The target was the FlgN protein from Bacillota.

Target sequence: MEKQYITILIESLQKKSAILSELIGNSKNQAALLKEDMVDWDAFDRGTDAKSDLINALNQLDQGFETVFAHVGELLQSPEGKKTYAQQIRTLQELITEVTDKSVELQADEARNKAVVEKKFQEYRAGIRKGRTSSRVAYGYYQNMNQMNYLPPQFLDNKK

Starting binder sequence: MKRIKKLLKFLEMLQRIKKKFKKDGEEGELSDLLELQKFQRMNYNVLQFIFKDYRRRVKRKKK

Backbone model:
Amino acid sequence: MEKQYITILIESLQKKSAILSELIGNSKNQAALLKEDMVDWDAFDRGTDAKSDLINALNQLDQGFETVFAHVGELLQSPEGKKTYAQQIRTLQELITEVTDKSVELQADEARNKAVVEKKFQEYRAGIRKGRTSSRVAYGYYQNMNQMNYLPPQFLDNKK
Amino acid sequence: MKRIKKLLKFLEMLQRIKKKFKKDGEEGELSDLLELQKFQRMNYNVLQFIFKDYRRRVKRKKK
């Protein structure tokens, strides 16, 4: 019974590692899309939907892992368990390291993608506002130094 | 809501735990696995919120 639980833990981490790789690949593909002047937002949204599904799968894997780990966690930390399942424990430790490395990479990729998305949409809003202002209100007068200081990126709320 | 700050704080926490676990690697406590999963699960909700925000922004741009 304990051996079957430990096998399930190993398989769960292997699946988690594979899903994290798919997430990383998707996030890197989205980063590439964001580099284009005309971003293919349909492709970007398809990537977002796929990642949302993958996150749901990770959440389910983690819940199952917790349930199974509750059955054998104490054994695996005991001297007897460490002797009996030394090989499996080493495999688990290696998989945890692998999953953690991928989680760190994913978080970094996602943070950078979000910052780029925010910048892209700030630029879109700035372009719309400039068009309205330059034709009606900012004629000649706004072209001077004050327009460059008027409502800088802070108005576009870089906290979001 | 400051979603990017939450992601950066979570990244720092993961790196700290990874450093601790890797230092204890072959003899590390498996109970740290549950702590790591707890932090990862907290991040899932933040990511889903960010993804919802992406969908909203893209939908508005298409109009």

All structures and binding effects described here were predicted by computation, and none was measured in the laboratory.

The first variant gave the binder tyrosine in place of Phe21 and glutamine in place of Phe51, and it scored below the starting design. Phe51 had rested against the target's Thr48, Lys51, Ser52 and Glu110. Glutamine formed a hydrogen bond to Glu110 but let go of Ser52, and the binder's nearby Tyr54 lost touch with target Thr48. Tyrosine at position 21 traded target Gln93 for Ile96. A broad ring may have covered the surface at position 51 better than a flexible amide, though either substitution could have been responsible. The starting sequence remained the working design.

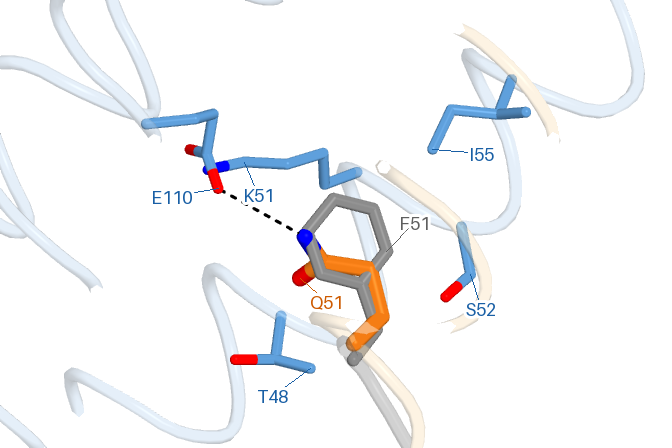
Glutamine (orange) in place of binder Phe51 (gray), with target Thr48, Lys51, Ser52, Ile55 and Glu110 in blue. Here and below, any dashes link polar atoms that lie close in one sampled model; the text goes by what most predictions agree on, which may be fewer bonds.

Tyrosine in place of Phe21 was next paired with alanine in place of Ile50, and computed binding stayed about the same. The tyrosine only grazed target Thr97, while alanine gave up the isoleucine's contact with target Lys114. That contact appeared dispensable, and the tolerance of tyrosine here pointed to the loss of Phe51 as the likelier problem in the first variant. Neither substitution was kept.

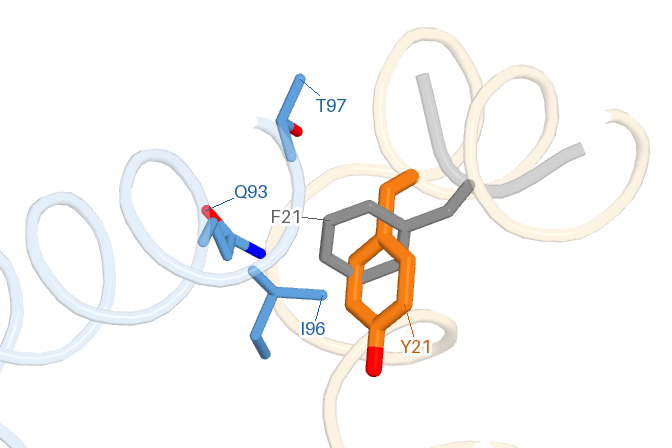
Tyrosine in place of binder Phe21, with target Gln93, Ile96 and Thr97.

Histidine in place of Leu30, together with lysine in place of Val58, was predicted to impair binding severely. Leu30 had occupied a hydrophobic patch formed by the target's Phe69, Leu76 and Ile89. Val58, toward the other end of the binder's second helix, had lain against target Trp41 and Asp45. The variant could not be placed reliably on the target, so its contacts were unknown. Burying polar or charged groups against nonpolar surfaces is costly, which could have mattered at either site.

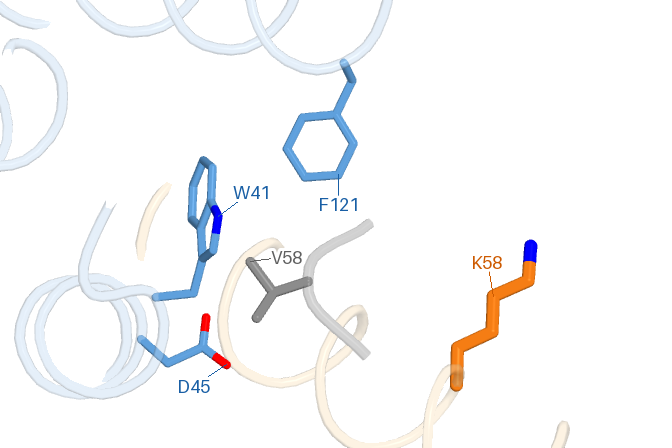
Lysine in place of binder Val58, laid onto the working design's pose, with target Trp41, Asp45 and Phe121.

With arginine in place of Glu26, asparagine in place of Arg55 and valine in place of Lys61, computed binding went down sharply. In the working design, Glu26 formed a salt bridge with target Arg90, Arg55 formed one with target Asp49, and Lys61 lay along the target's Trp41, Phe121 and Tyr124. No dependable model of the new complex emerged. Reversing one paired charge and removing another plausibly did harm, but their effects could not be separated from that of the shorter side chain at position 61.

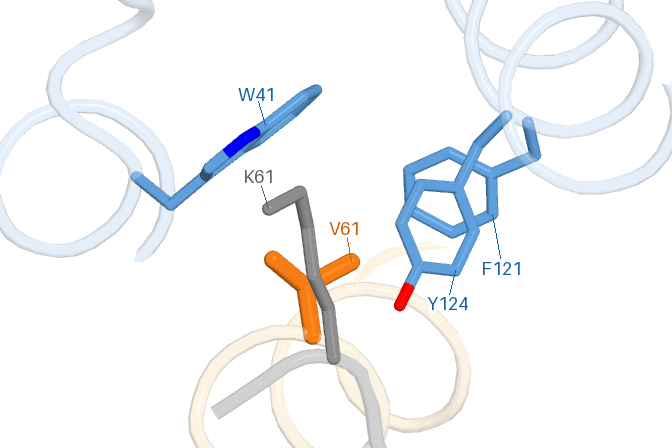
Valine in place of binder Lys61, with target Trp41, Phe121 and Tyr124.

A variant carrying valine in place of Leu33, tyrosine in place of Leu47 and glutamate in place of Ile50 scored far below the working design. The original side chains had touched the target's Ile96, Glu110 and Lys114, respectively. Glutamate might in principle have paired with that lysine, but the prediction settled on no clear binding arrangement. Crowding by the larger tyrosine and the shorter reach of valine were both possible causes.

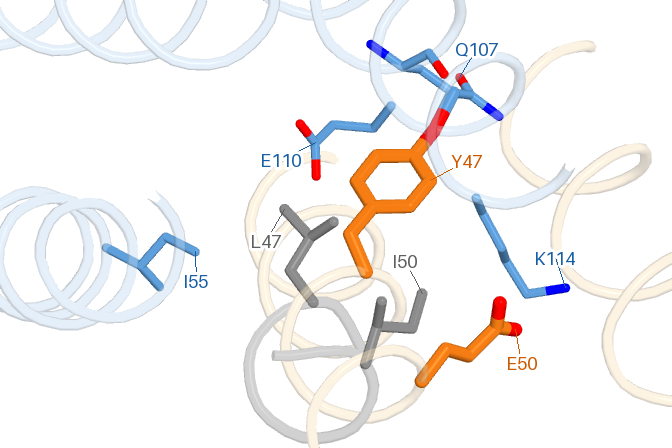
Tyrosine in place of binder Leu47 and glutamate in place of Ile50, with target Ile55, Gln107, Glu110 and Lys114.

Tryptophan in place of Leu30 and serine in place of Arg57 were together predicted to be harmless, with no clear gain. The large indole ring retained the leucine's contacts and also reached the target's Gln77, Leu92 and Ile96, while serine still touched target Phe121. Elsewhere, binder Glu26 lost its backbone hydrogen bond to target Gln93, and binder Tyr54 parted from target Thr48. The hydrophobic patch evidently had room for tryptophan, although these losses or the serine may have offset any benefit. The working design was unchanged.

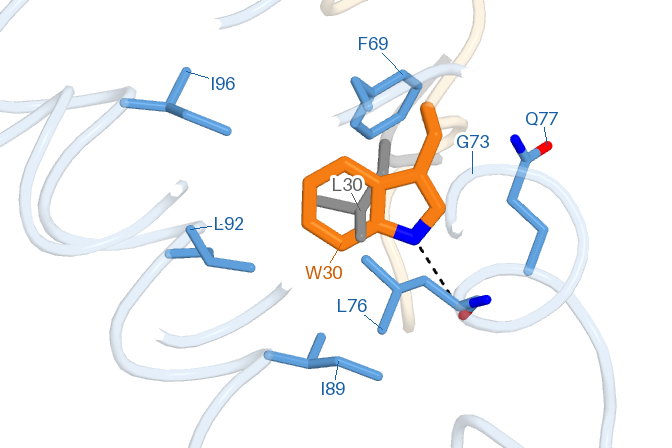
Tryptophan in place of binder Leu30, with target Phe69, Leu76, Gln77, Ile89, Leu92 and Ile96.

Serine in place of Tyr44, isoleucine in place of Phe51 and histidine in place of Tyr54 sent computed binding far down. The original aromatic residues lined one face of the second helix. Tyr44 had covered the target's Ile55, Leu58 and Asn59 and hydrogen-bonded to Asp62. Beyond Phe51, Tyr54 had met the target's Phe44, Thr48 and Val117 and hydrogen-bonded to the backbone of Lys114. The variant had no trustworthy position on the target, probably because smaller side chains removed much of this central contact surface.

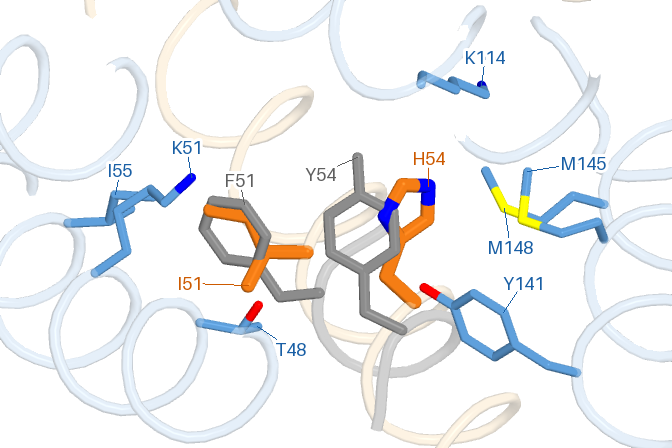
Histidine in place of binder Tyr54 and isoleucine in place of Phe51, with target residues including Thr48, Lys51, Ile55 and Lys114.

The combination of proline in place of Lys18, glutamate in place of Arg41 and phenylalanine in place of Tyr44 was predicted to be very harmful. Its bound structure was uncertain, and each substitution offered an explanation. Proline removed a salt bridge to target Asp101 and could have distorted the first helix. Glutamate put a negative charge where arginine had paired with target Glu66. Phenylalanine lacked the hydroxyl that had bonded to target Asp62.

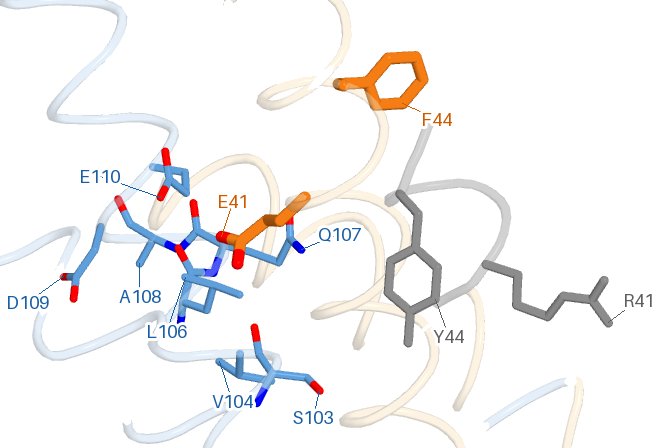
Phenylalanine in place of binder Tyr44 and glutamate in place of Arg41, laid onto the working design's pose, with target residues including Ser103, Val104, Gln107 and Glu110.

Another variant had leucine in place of Tyr44, serine in place of Tyr54 and isoleucine in place of Lys62, and it scored far below the working design. Both tyrosine rings and their hydroxyls were removed, along with the charge that had paired with target Asp42. No reliable complex was available to inspect. The result again suggested that the tyrosines mattered, although neither had been changed alone.

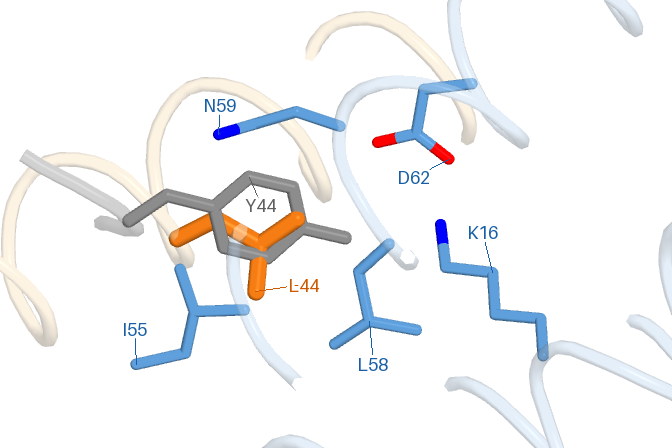
Leucine in place of binder Tyr44, with target Lys16, Ile55, Leu58, Asn59 and Asp62.

With threonine in place of Leu11 and methionine in place of Gln37, computed binding went up. Leu11 had simply leaned against target Gln107, whereas threonine hydrogen-bonded to it and touched target Val104. Methionine preserved the contact with target Asp62 and extended to Phe65, an aromatic partner suited to its flexible, nonpolar chain. The binder's Ile4 and Leu7 also came against the target's Lys114 and Ala111, although the backbone hydrogen bond from binder Glu26 was lost. Either substitution might have supplied the gain, and both were carried into the new working design.

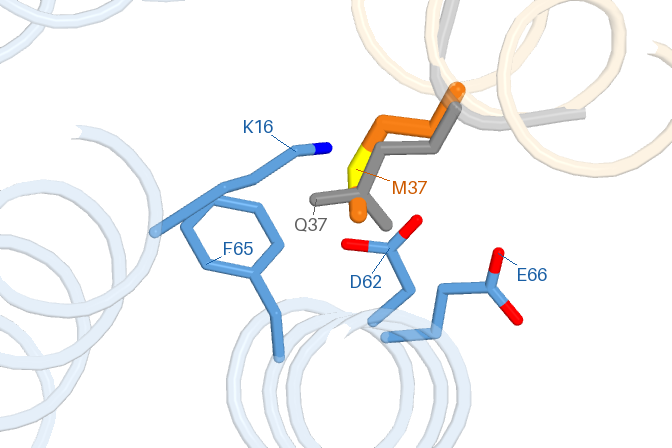
Methionine in place of binder Gln37, with target Lys16, Asp62, Phe65 and Glu66.

On this background, tryptophan in place of Leu30, alanine in place of Asn43 and threonine in place of Lys61 were predicted to improve binding greatly. Where leucine had been touching the target's Leu76 and Ile89, tryptophan spread across Phe69, Gln77, Ile89, Leu92, Gln93 and Ile96. Alanine stayed against target Gln107 without the asparagine's hydrogen bond, and threonine kept target Phe121 and Tyr124 but lost Trp41. In the binder's first helix, Leu7 and Gly25 gained backbone hydrogen bonds to target Gln107 and Gln93, and Leu14 reached target Val104.

Fuller coverage of the hydrophobic patch was an attractive explanation, but the same tryptophan had brought no net gain alongside serine at position 57. Its companions or the altered background therefore probably mattered too. All three substitutions entered the working design.

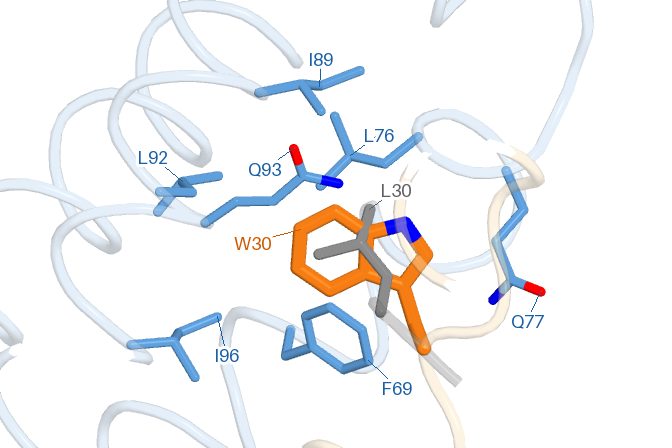
Tryptophan in place of binder Leu30, with target Phe69, Leu76, Gln77, Ile89, Leu92, Gln93 and Ile96.

Tyrosine in place of Phe21 and glutamine in place of Phe51 were then tried on this design, and the pair was again predicted to impair binding. Tyrosine touched target Gln93 and Ile96 just as phenylalanine had. Glutamine once more lost target Ser52 while hydrogen-bonding to Glu110, and the backbone hydrogen bonds from binder Leu7 and Gly25 disappeared. The repeated pattern suggested that a new hydrogen bond did not repay the loss of the ring at position 51.

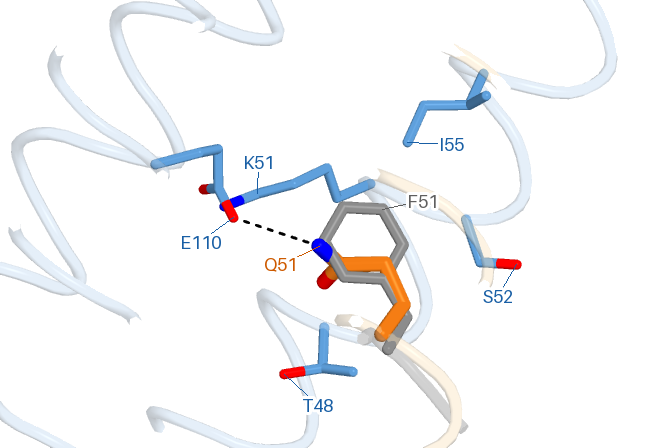
Glutamine in place of binder Phe51, with target Thr48, Lys51, Ser52, Ile55 and Glu110.

Leucine in place of Thr11, valine in place of Leu34 and threonine in place of Leu47 produced a large drop in computed binding. The prediction offered no convincing placement of the binder. Restoring leucine removed the hydroxyl available to target Gln107, although the starting design had formed an interface without it. Leu34 had only brushed target Phe69, whereas Leu47 had lain against target Glu110. Valine and threonine both branch close to the backbone and favor helices less than leucine does, so the second helix may also have suffered.

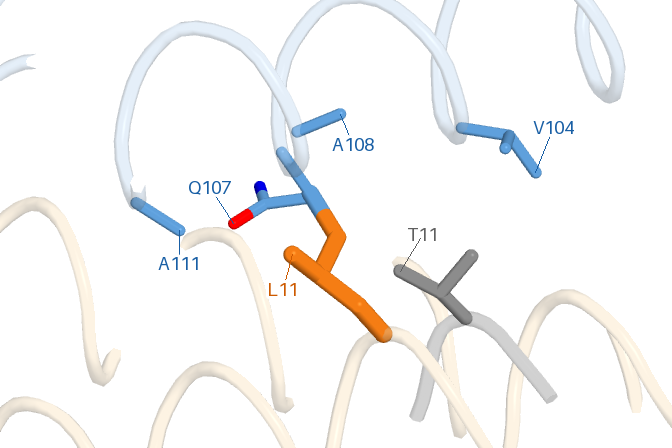
Leucine in place of binder Thr11, with target Val104, Gln107, Ala108 and Ala111.

A variant with lysine in place of Leu7, valine in place of Leu14 and phenylalanine in place of Leu33 scored far below the working design. Leu7 had nestled among the target's Gln107, Glu110 and Ala111, but lysine found no lasting partner. Valine added target Thr100, and phenylalanine reached target Leu13 and Val99 while leaving Phe69. The binder shifted, and its Ile4 came away from the target's Ala111, Lys114 and Ala115. The new contacts apparently could not compensate for loosening the start of the first helix.

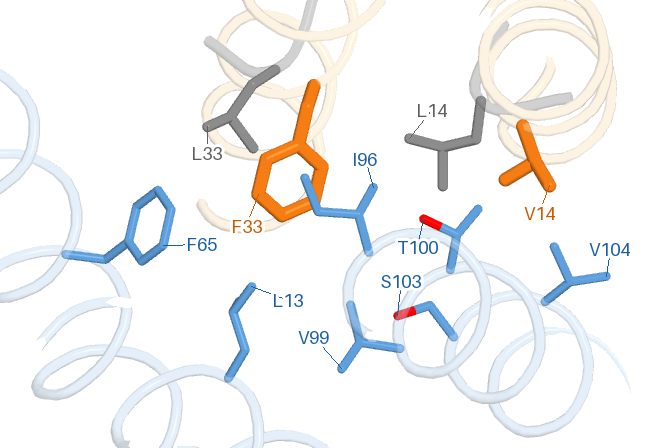
Phenylalanine in place of binder Leu33 and valine in place of Leu14, with target residues including Leu13, Phe65, Ile96, Val99, Thr100 and Val104.

Isoleucine in place of Arg3, isoleucine in place of Leu33 and valine in place of Leu34 left computed binding essentially level. Removing Arg3 relieved a close approach to the like charge of target Lys114 but sacrificed most of that contact. Ile33 retained target Phe65 and Ile96, and Val34 skimmed target Phe69 as leucine had. Similar aliphatic side chains thus seemed acceptable at positions 33 and 34, making Val34 a less likely cause of the earlier drop. These substitutions were not adopted.

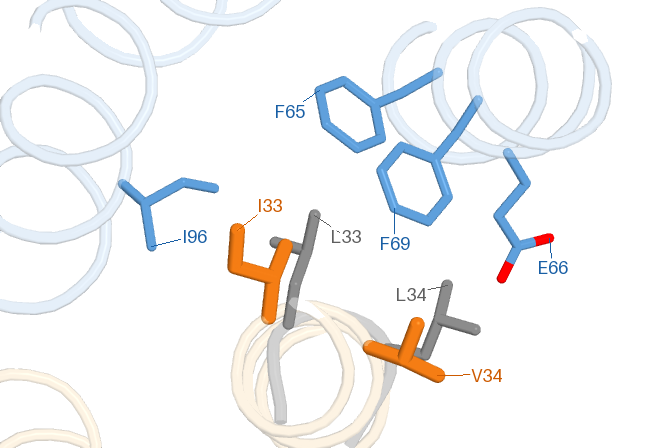
Isoleucine in place of binder Leu33 and valine in place of Leu34, with target Phe65, Glu66, Phe69 and Ile96.

Leucine in place of Phe21, combined with valine in place of Ile50, was predicted to be harmful. Phenylalanine had rested on the target's Gln93 and Ile96, whereas leucine scarcely reached Ile96. Valine likewise kept only a glancing contact with target Lys114. Because the still smaller alanine had been tolerated at position 50 on the earlier background, the missing ring at position 21 was the more probable cause.

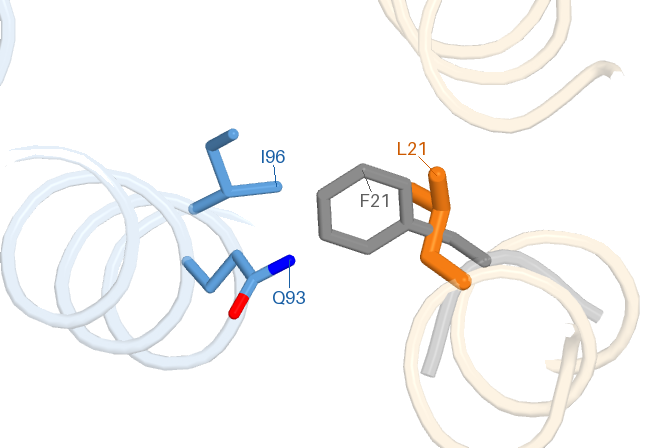
Leucine in place of binder Phe21, with target Gln93 and Ile96.

With lysine in place of Arg3 and glutamine in place of Leu33, computed binding went down steeply. Lysine made no persistent contact with the target. Glutamine kept target Ile96 but lost Phe65 and Phe69, and the binder's Ile4, Leu7 and Met37 also shed contacts. Since Arg3 had been replaced before without a net penalty, the likelier fault was a polar amide in a hydrophobic site.

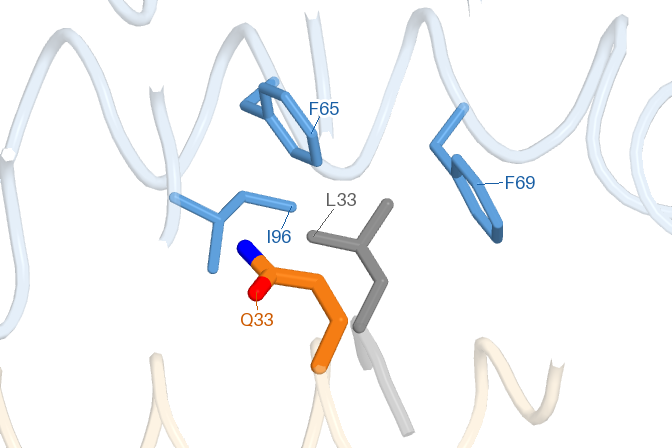
Glutamine in place of binder Leu33, with target Phe65, Phe69 and Ile96.

The best design overall carried threonine in place of Leu11, tryptophan in place of Leu30, methionine in place of Gln37, alanine in place of Asn43 and threonine in place of Lys61. It scored far above the starting design, and its interface was predicted with confidence.

Final binder sequence: MKRIKKLLKFTEMLQRIKKKFKKDGEEGEWSDLLELMKFQRMAYNVLQFIFKDYRRRVKRTKK

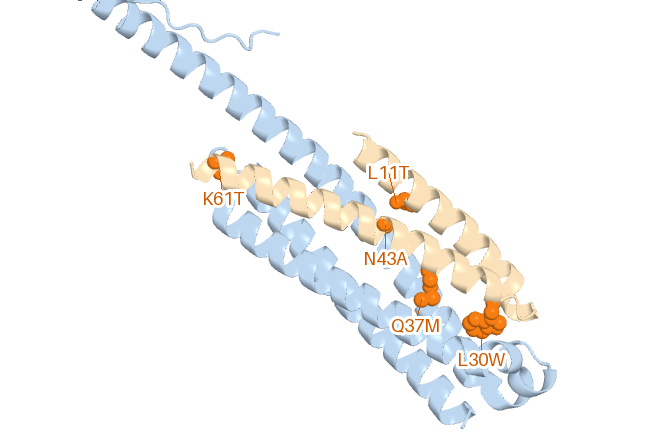
The whole final complex, with the target in pale blue, the binder in pale orange and the side chains that differ from the start as orange spheres.

The predictions favored a binder whose second helix presented aromatic side chains at Tyr44, Phe51 and Tyr54, with the tyrosines also supplying hydrogen bonds. Toward the start of that helix, they favored nonpolar coverage of the target surface around Phe65, Phe69, Ile89 and Ile96, with tryptophan at binder position 30, leucine or isoleucine at 33 and methionine at 37. On the first helix, the preferred pattern was nonpolar Ile4 and Leu7, a hydrogen-bonding threonine at 11 and an aromatic ring at 21. The binder's Lys18, Arg41, Arg55 and Lys62 complemented acidic target residues, while positions 43 and 50 appeared to accept small side chains.

The predictions disfavored stripping away the central rings, putting polar or charged groups at binder positions 7, 30 or 33, reversing paired charges and placing proline within a helix. Because every variant combined substitutions, these preferences were better supported as an overall pattern than as rules for any single residue.